# Minibinder design against an ASCH domain protein

The target was an ASCH domain protein from Clostridia.

Target sequence: MLHEMSLFSGPFEQIKSGGKTIEVRLNDSKRQKVHPGDVIRFFKLPERREILLVRVVGRCEFASFAELYATAPPAAFGGTSAEQLLAETYEIYTPEQERQYGALGLQITLLPPA

Starting binder: MSEELRREMERELEREVKKVYDKFELRVGGKISADEDSDFFKELEKEAREVRREIRREYGVDDEEEEEQ

Predicted starting complex, target first:
């Protein structure tokens, strides 16, 4: 299965370099369709010209982003501390959305360019 | 519009839209993935569209003639 998602330049470059190995999303209906073995095509914002292909090698669901960020060193998520990652995550998702859907961690590995 | 002028406009569009994206990315510390369905991202795209519209107007381009990237 192929999924398409966008990334700001920071997370994009961190996946490209191999530093960020876990992608974090709200576990909404779109993300519930993403399974181990699937491929994600990431587009680099804003131009969406540069892409990365990754394979999903693991999938973990959590009731909260705090629980998710406790599972690995901050660098695996592309950040520097769990507290900062959590605060910044709430700029994008609300606690209500978190309660309704939960948090999703996708372990990813780079694929060769398509 | 001349090819030369169109290329100038496209460079300005790219620069100014990137400034909008950089501003929003900075609000989330430059480390958090975008989510195109979020209200955060919808506000970003609204501001980016306004910037694109203003620049295209400066160059005399009809808003409906070119596909946004």
């Amino acid at each position: 299965m192929l999924h398409e998602m966008s990334l700001f330049s920071g997370p994009f470059e961190q996946i490209k370099s191999g530093g960020k190995t876990i992608e974090v999303r709200l576990n909404d209906s779109k993300r519930q369709k993403v399974h181990p073995g699937d491929v994600i095509r990431f587009f680099k914002l804003p131009e969406r010209r540069e892409i990365l292909l990754v394979r999903v090698v693991g999938r973990c669901e959590f009731a909260s982003f705090a629980e998710l960020y406790a599972t690995a060193p901050p660098a695996a998520f592309g950040g520097t501390s769990a507290e900062q990652l959590l605060a910044e995550t709430y700029e994008i998702y609300t606690p209500e959305q978190e309660r309704q859907y939960g948090a999703l961690g996708l372990q990813i590995t780079l694929l060769p360019p398509a | 519009m001349s090819e030369e002028l169109r290329r100038e406009m496209e460079r300005e569009l790219e620069r100014e839209v990137k400034k909008v994206y950089d501003k929003f990315e900075l609000r989330v510390g430059g480390k958090i993935s975008a989510d195109e369905d979020s209200d955060f991202f919808k506000e970003l795209e609204k501001e980016a569209r306004e910037v694109r519209r203003e620049i295209r107007r400066e160059y005399g381009v009809d808003d409906e003639e070119e596909e946004e990237q």

All structures and binding effects here were computed rather than measured, and would need checking by experiment.

## The central loop and its flanking helices

The first candidate, K31E with E68A, ranked better and became the baseline. In the binder's loop, Lys31 had rested against target Gly78 and Gly79. Glu31 hydrogen-bonded to the side chain and backbone of target Thr80, while the backbone of binder residues 30–32 bonded to target Glu88. This anchoring probably outweighed placing two acids close together. Position 68 made no lasting contact.

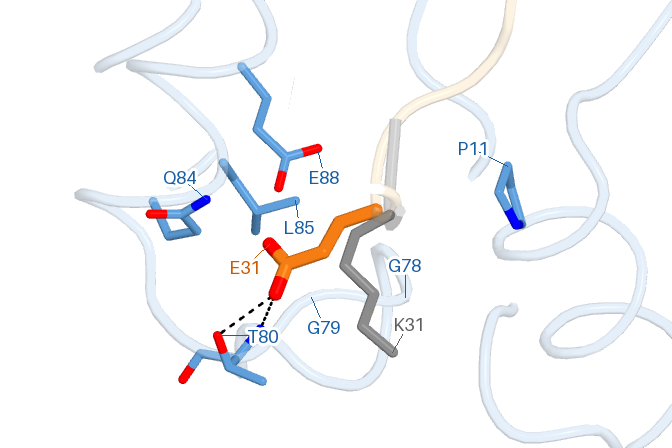
K31E beside target Gly79, Thr80 and Glu88, with the old side chain gray, the new one orange and target residues blue. The close-ups each come from a single predicted structure, whose polar contacts are dashed; the text goes by what most predictions agree on, which may be fewer bonds.

With V28I and I32V, predicted affinity rose, and both changes were carried forward. On the binder's first helix, Ile28 kept target Glu91 and traded Ile92 for Phe8. The smaller Val32 left target Ile92 for Leu85, retaining its backbone bond to Glu88. The pair may have fitted these hydrophobic surfaces more closely.

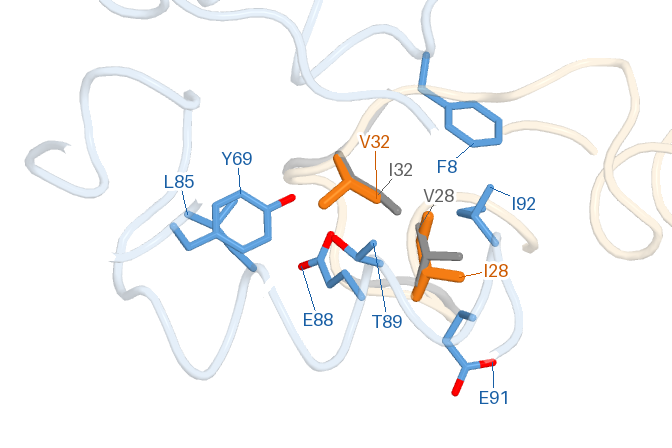
V28I and I32V among target Phe8, Leu85, Glu88, Glu91 and Ile92.

A34L with E36F ranked far worse than the baseline. Leu34 merely repeated alanine's contacts with target Phe8 and Arg25. Phe36 still touched target Ser6 but lacked glutamate's hydrogen bond to it and salt bridge to Arg48, suggesting that this loop position needed polar chemistry.

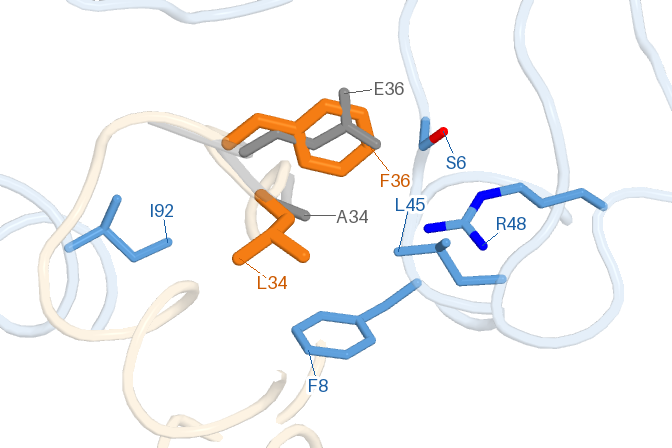
A34L and E36F near target Ser6, Phe8 and Arg48.

Y21H, I28L and E36D together were expected to reduce affinity sharply. His21 kept tyrosine's contacts with target Leu45 and Pro46, and Leu28 added contact with target Glu88 and Ile92. The clearest loss was at Asp36, which only grazed target Ser6 and was apparently too short to bridge to Arg48.

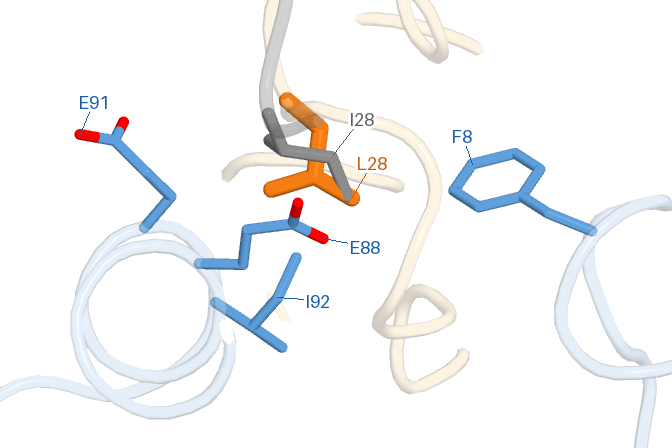
I28L beside target Phe8, Glu88, Glu91 and Ile92.

Predicted affinity fell with K18R, G29A and S33A. Arg18 still lay against target Pro46, and position 29 remained peripheral. Without serine's hydroxyl, Ala33 lost a hydrogen bond to target Glu23 and leaned on target Arg25 instead. Binder Glu25 and Gly30 also lost hydrogen bonds, so the cost may have been spread out.

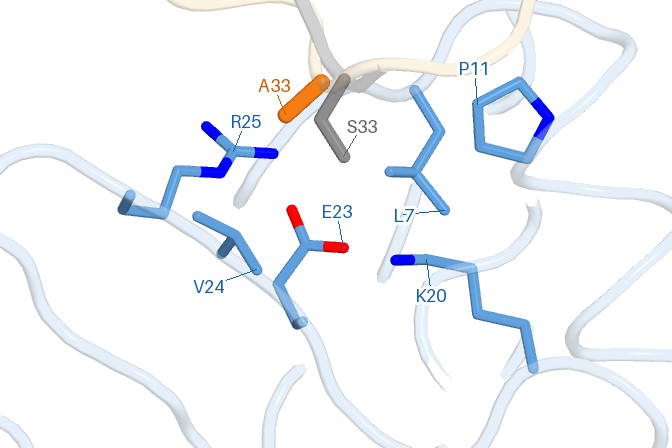
S33A near target Glu23 and Arg25.

## The Phe8 and Thr80 loops of the target

The candidate carrying E25R and E31D ranked much worse. On the first helix, Arg25 stayed against target Phe8 but gave up glutamate's hydrogen bonds to Ser9 and the Gly10 backbone. Asp31 remained close to the like charge of target Glu88 without reaching Thr80, plausibly keeping the repulsion while losing its compensation.

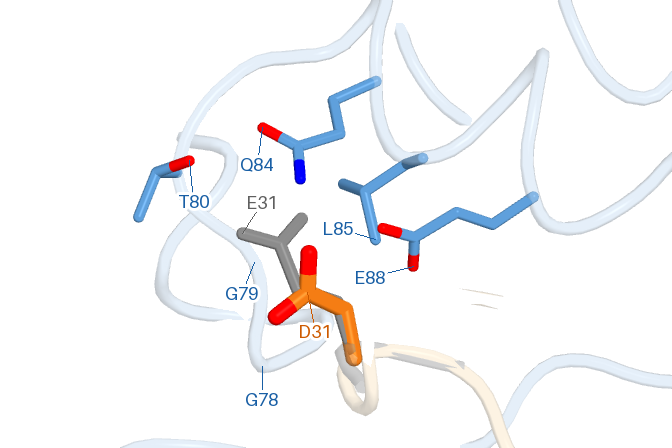
E31D beside target Gly79, Thr80 and Glu88.

E31Y, S38Y and F41E brought a large fall in predicted affinity, and the binder could not be placed reliably. The changes removed the acid that bonded to target Thr80, added bulk beside target Ile92 and put a charge where a ring had met target Leu45. Any of these could have contributed.

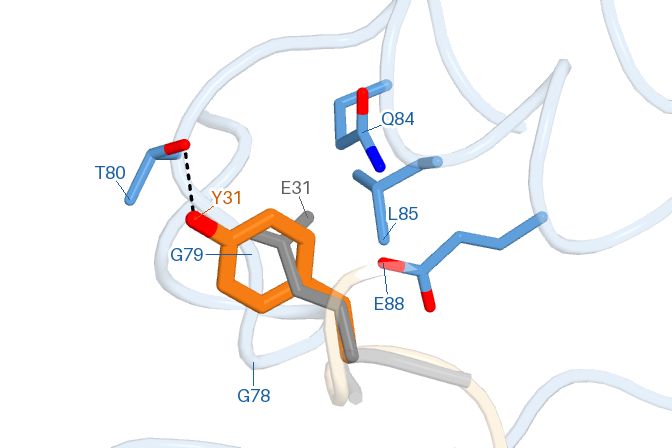
E31Y near target Thr80, Gln84 and Glu88.

E25D with Q69I ranked about level, leaving the baseline in place. Asp25 kept target Phe8 but lost the hydrogen bonds to Ser9 and Gly10, while the terminal Ile69 just brushed target Arg48. Those bonds were evidently dispensable here, perhaps offset by a new salt bridge from binder Asp35 to target Arg25.

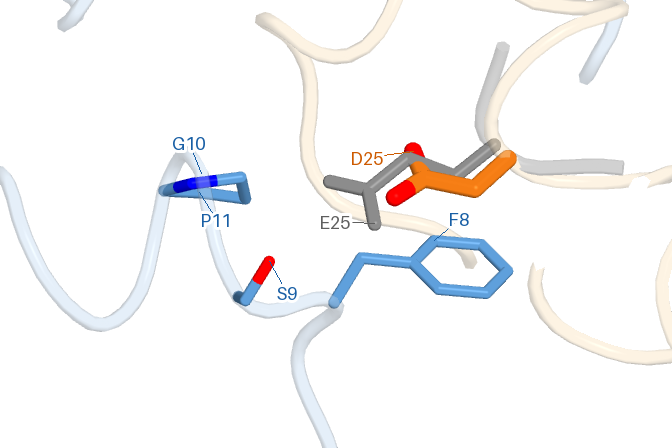
E25D beside target Phe8, Ser9 and Gly10.

Pairing E25K with F40I was expected to reduce affinity greatly. Lys25 held no stable contact with the target. On the second helix, Ile40 kept target Ile92 but lacked phenylalanine's reach to Phe8. Both changes thus withdrew from that ring, a likely source of the loss.

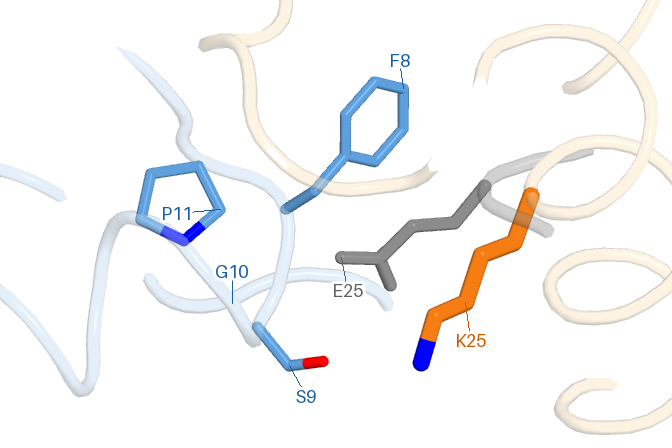
E25K near target Phe8, Ser9 and Gly10.

## Around target Pro46 and Ile92

K18Y and G29Y ranked worse, although both tyrosines added contact. Tyr18 kept target Pro46 and hydrogen-bonded to Glu47, and Tyr29 settled against target Gln84 and Glu88, which glycine had hardly reached. Binder Glu25 lost its hydrogen bonds and Glu14 its packing against target Glu47, but the contacts did not clearly explain the result.

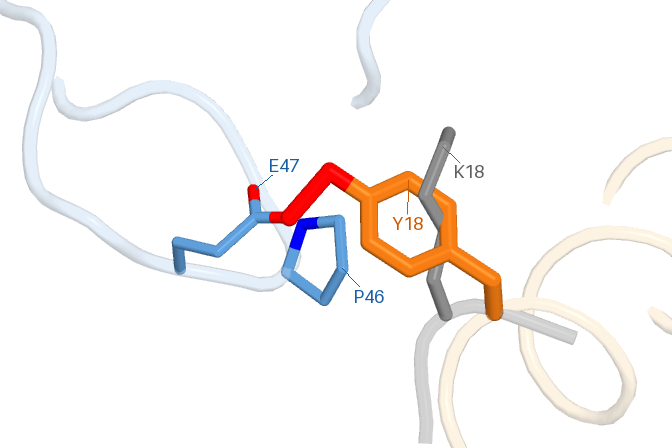
K18Y beside target Pro46 and Glu47.

For K18M, E36D and F40Y, predicted affinity fell. Met18 touched target Pro46 as lysine had. Asp36 again failed to bond with target Ser6 or Arg48, and Tyr40 kept target Ile92 but lost Phe8. Either the shortened acid or the added hydroxyl could have been responsible.

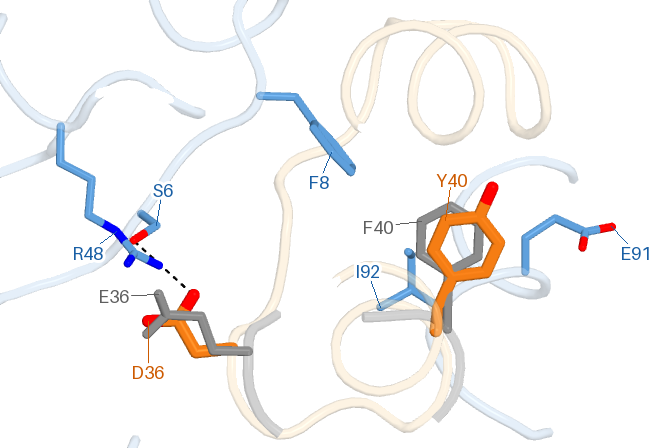
F40Y and E36D among target Ser6, Phe8, Arg48 and Ile92.

The combination of E14D, S38A and F41N ranked far worse and yielded no trustworthy binding pose. In the baseline, binder Glu14 had bridged to target Arg49, Ser38 had touched target Ile92 and Phe41 had covered target Leu45. A shorter acid or a second polar substitute for Phe41 might have undermined the interface.

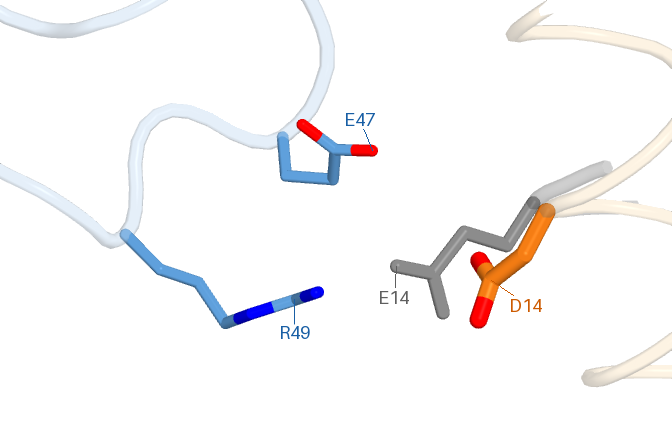
E14D near target Glu47 and Arg49, with the variant laid onto the baseline's pose.

## The binder loop along target Glu88

E31N with S38M lowered predicted affinity steeply. Asn31 hydrogen-bonded to target Gln14 and Glu88 rather than Thr80, and Met38 extended serine's contact with target Ile92 to Tyr93. Binder Gly30 and Val32 lost their backbone bonds to target Glu88, suggesting that the new contacts came at the expense of the loop's seating.

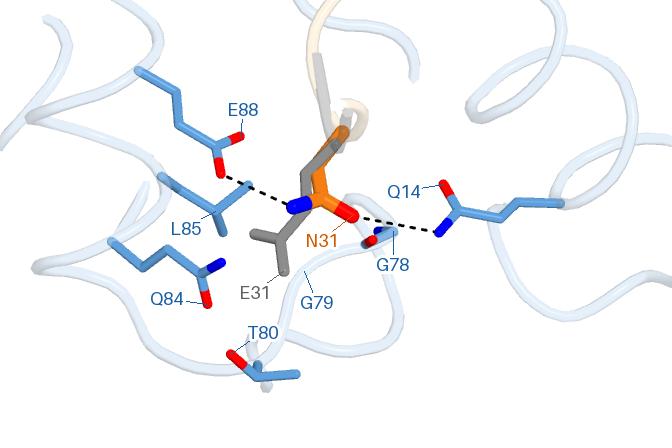
E31N among target Gln14, Gly79, Thr80 and Glu88.

A candidate with E25K and E31V also ranked far worse. This time Lys25 touched target Phe8 and bonded to Ser9, though not Gly10. Val31 lay against target Gln84 and Glu88, but its side chain could not hydrogen-bond to Thr80. Binder Gly30 again lost its bond to target Glu88, consistent with Glu31 having steadied the loop.

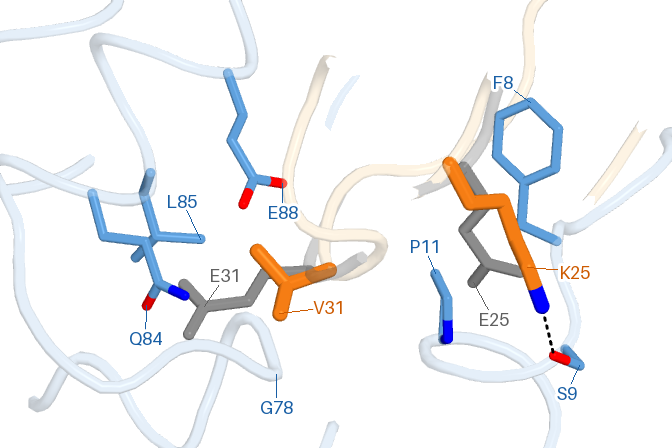
E31V and E25K with target Phe8, Ser9, Gln84 and Glu88.

E31G, D35G and D37Y were expected to reduce affinity severely, and no dependable pose emerged. The binder lost the acids that had engaged target Thr80 (Glu31), target Arg31 and Tyr93 (Asp35), and target Lys30 (Asp37). The added glycines may also have loosened the loop.

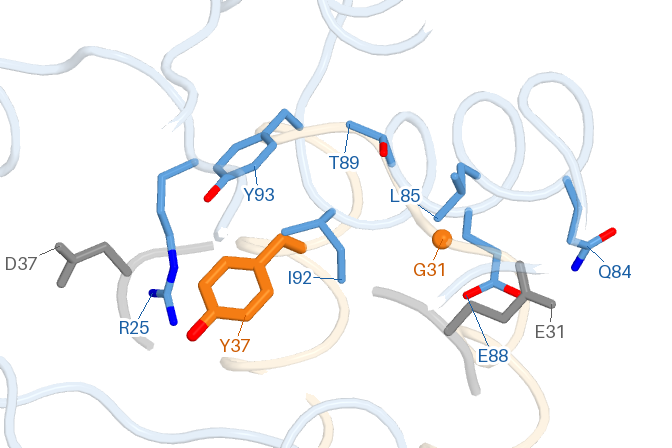
E31G and D37Y with target Arg25, Glu88 and Tyr93, the variant laid onto the baseline's pose.

With V32N and L44W, predicted affinity fell a long way. Asn32 exchanged valine's hydrophobic contact with target Leu85 for hydrogen bonds to that residue's backbone and to Tyr69, Glu88 and Thr89. These may not have repaid the cost of stripping water from an amide. On the second helix, Trp44 left target Phe8 for Leu45 and Pro46, another possible cost.

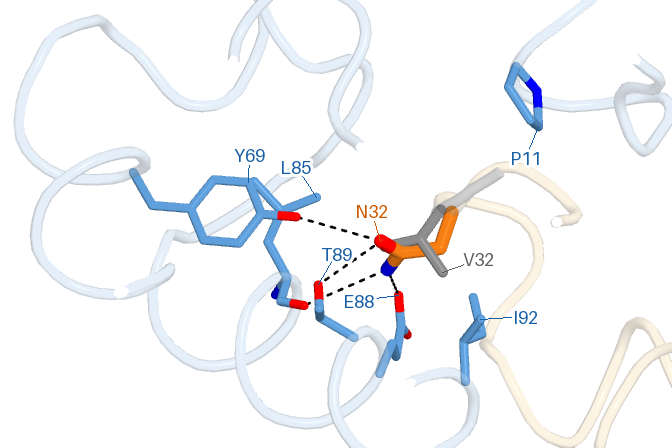
V32N among target Tyr69, Leu85, Glu88 and Thr89.

## Near target Arg25 and Leu45

A34N with D35E ranked about the same, and neither was kept. Asn34 retained alanine's contacts and added hydrogen bonds along the backbone of target Ser6, Leu7 and Phe8. Glu35 added salt bridges to target Arg25 and Lys30. Binder Glu31 meanwhile lost packing against target Thr80 and Gln84, which may have cancelled the gains.

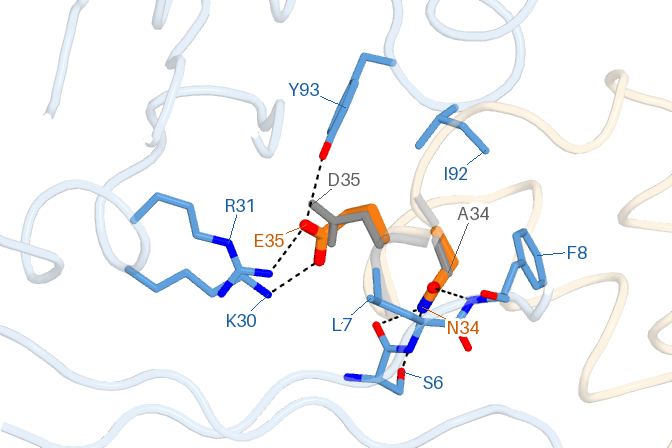
D35E and A34N with target Ser6, Leu7, Phe8, Lys30 and Arg31.

A34V, V51T and D63E were expected to enhance affinity, and this candidate became the baseline. Val34 had the same partners as alanine, touching target Phe8 and bonding through its backbone to target Arg25, which also gained a salt bridge from binder Asp35. Valine may have filled the space better or stiffened the loop. Positions 51 and 63 made no lasting target contact, though indirect effects remained possible.

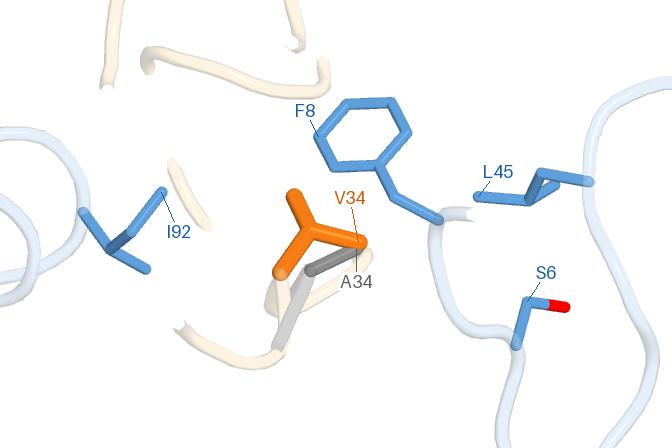
A34V near target Ser6, Phe8, Leu45 and Ile92.

Y21H with K46R left predicted affinity essentially unchanged and was not adopted. His21 covered target Leu45 and Pro46 as tyrosine had, and binder position 46 stayed out of steady contact. This suggested that the earlier loss with Y21H owed more to its companions, I28L and E36D.

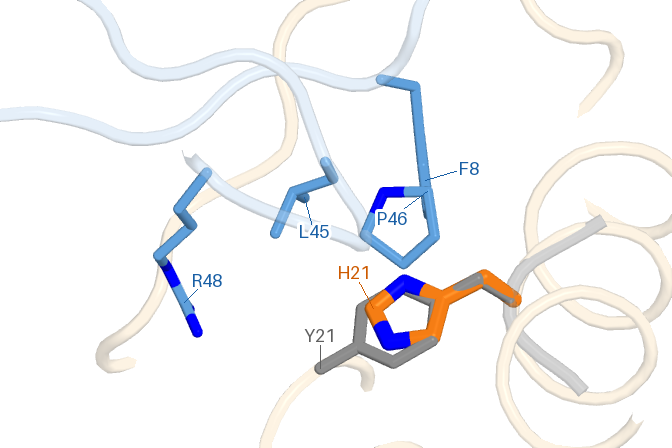
Y21H beside target Leu45 and Pro46.

## The resulting interface

The best design carried V28I, K31E, I32V, A34V, V51T, D63E and E68A. It ranked far better than the starting binder, with a confidently predicted interface.

Final binder: MSEELRREMERELEREVKKVYDKFELRIGGEVSVDEDSDFFKELEKEARETRREIRREYGVDEEEEEAQ

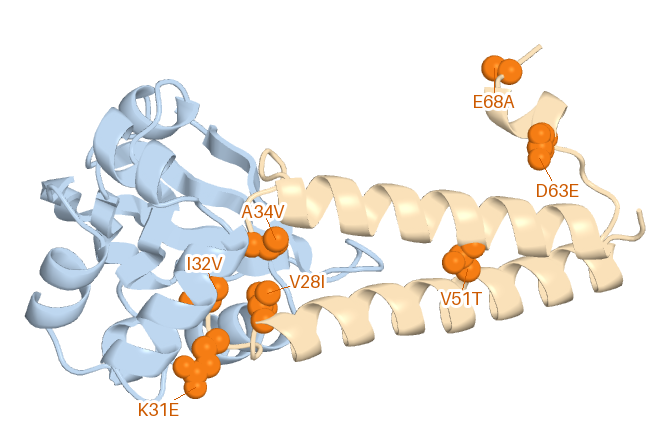
The final complex, with the target pale blue, the binder pale orange and side chains differing from the start as orange spheres.

Since every candidate combined changes, single-position preferences remained inferences. The predictions favored a hydrophobic cover for target Phe8, supplied by binder Ile28, Val34, Phe40 and Leu44, with Phe41 and a ring at position 21 against target Leu45. In the binder's loop, they favored glutamate at 31 to reach target Thr80, a compact hydrophobic residue at 32 against target Leu85, and backbone bonds to target Glu88. The preferred polar groups were Ser33 for target Glu23, a full-length glutamate at 36 for target Ser6 and Arg48, and acids at 14, 35 and 37 facing the target's arginines and lysine. Either acid served at binder position 25.

The predictions argued against replacing binder Glu31 or Glu36, putting a positive charge at 25, making 32 or 41 polar, or pulling 40 or 44 away from target Phe8. Extra hydrogen bonds or bulk were not enough in themselves: the favored changes were mostly modest and kept the loop seated against the target.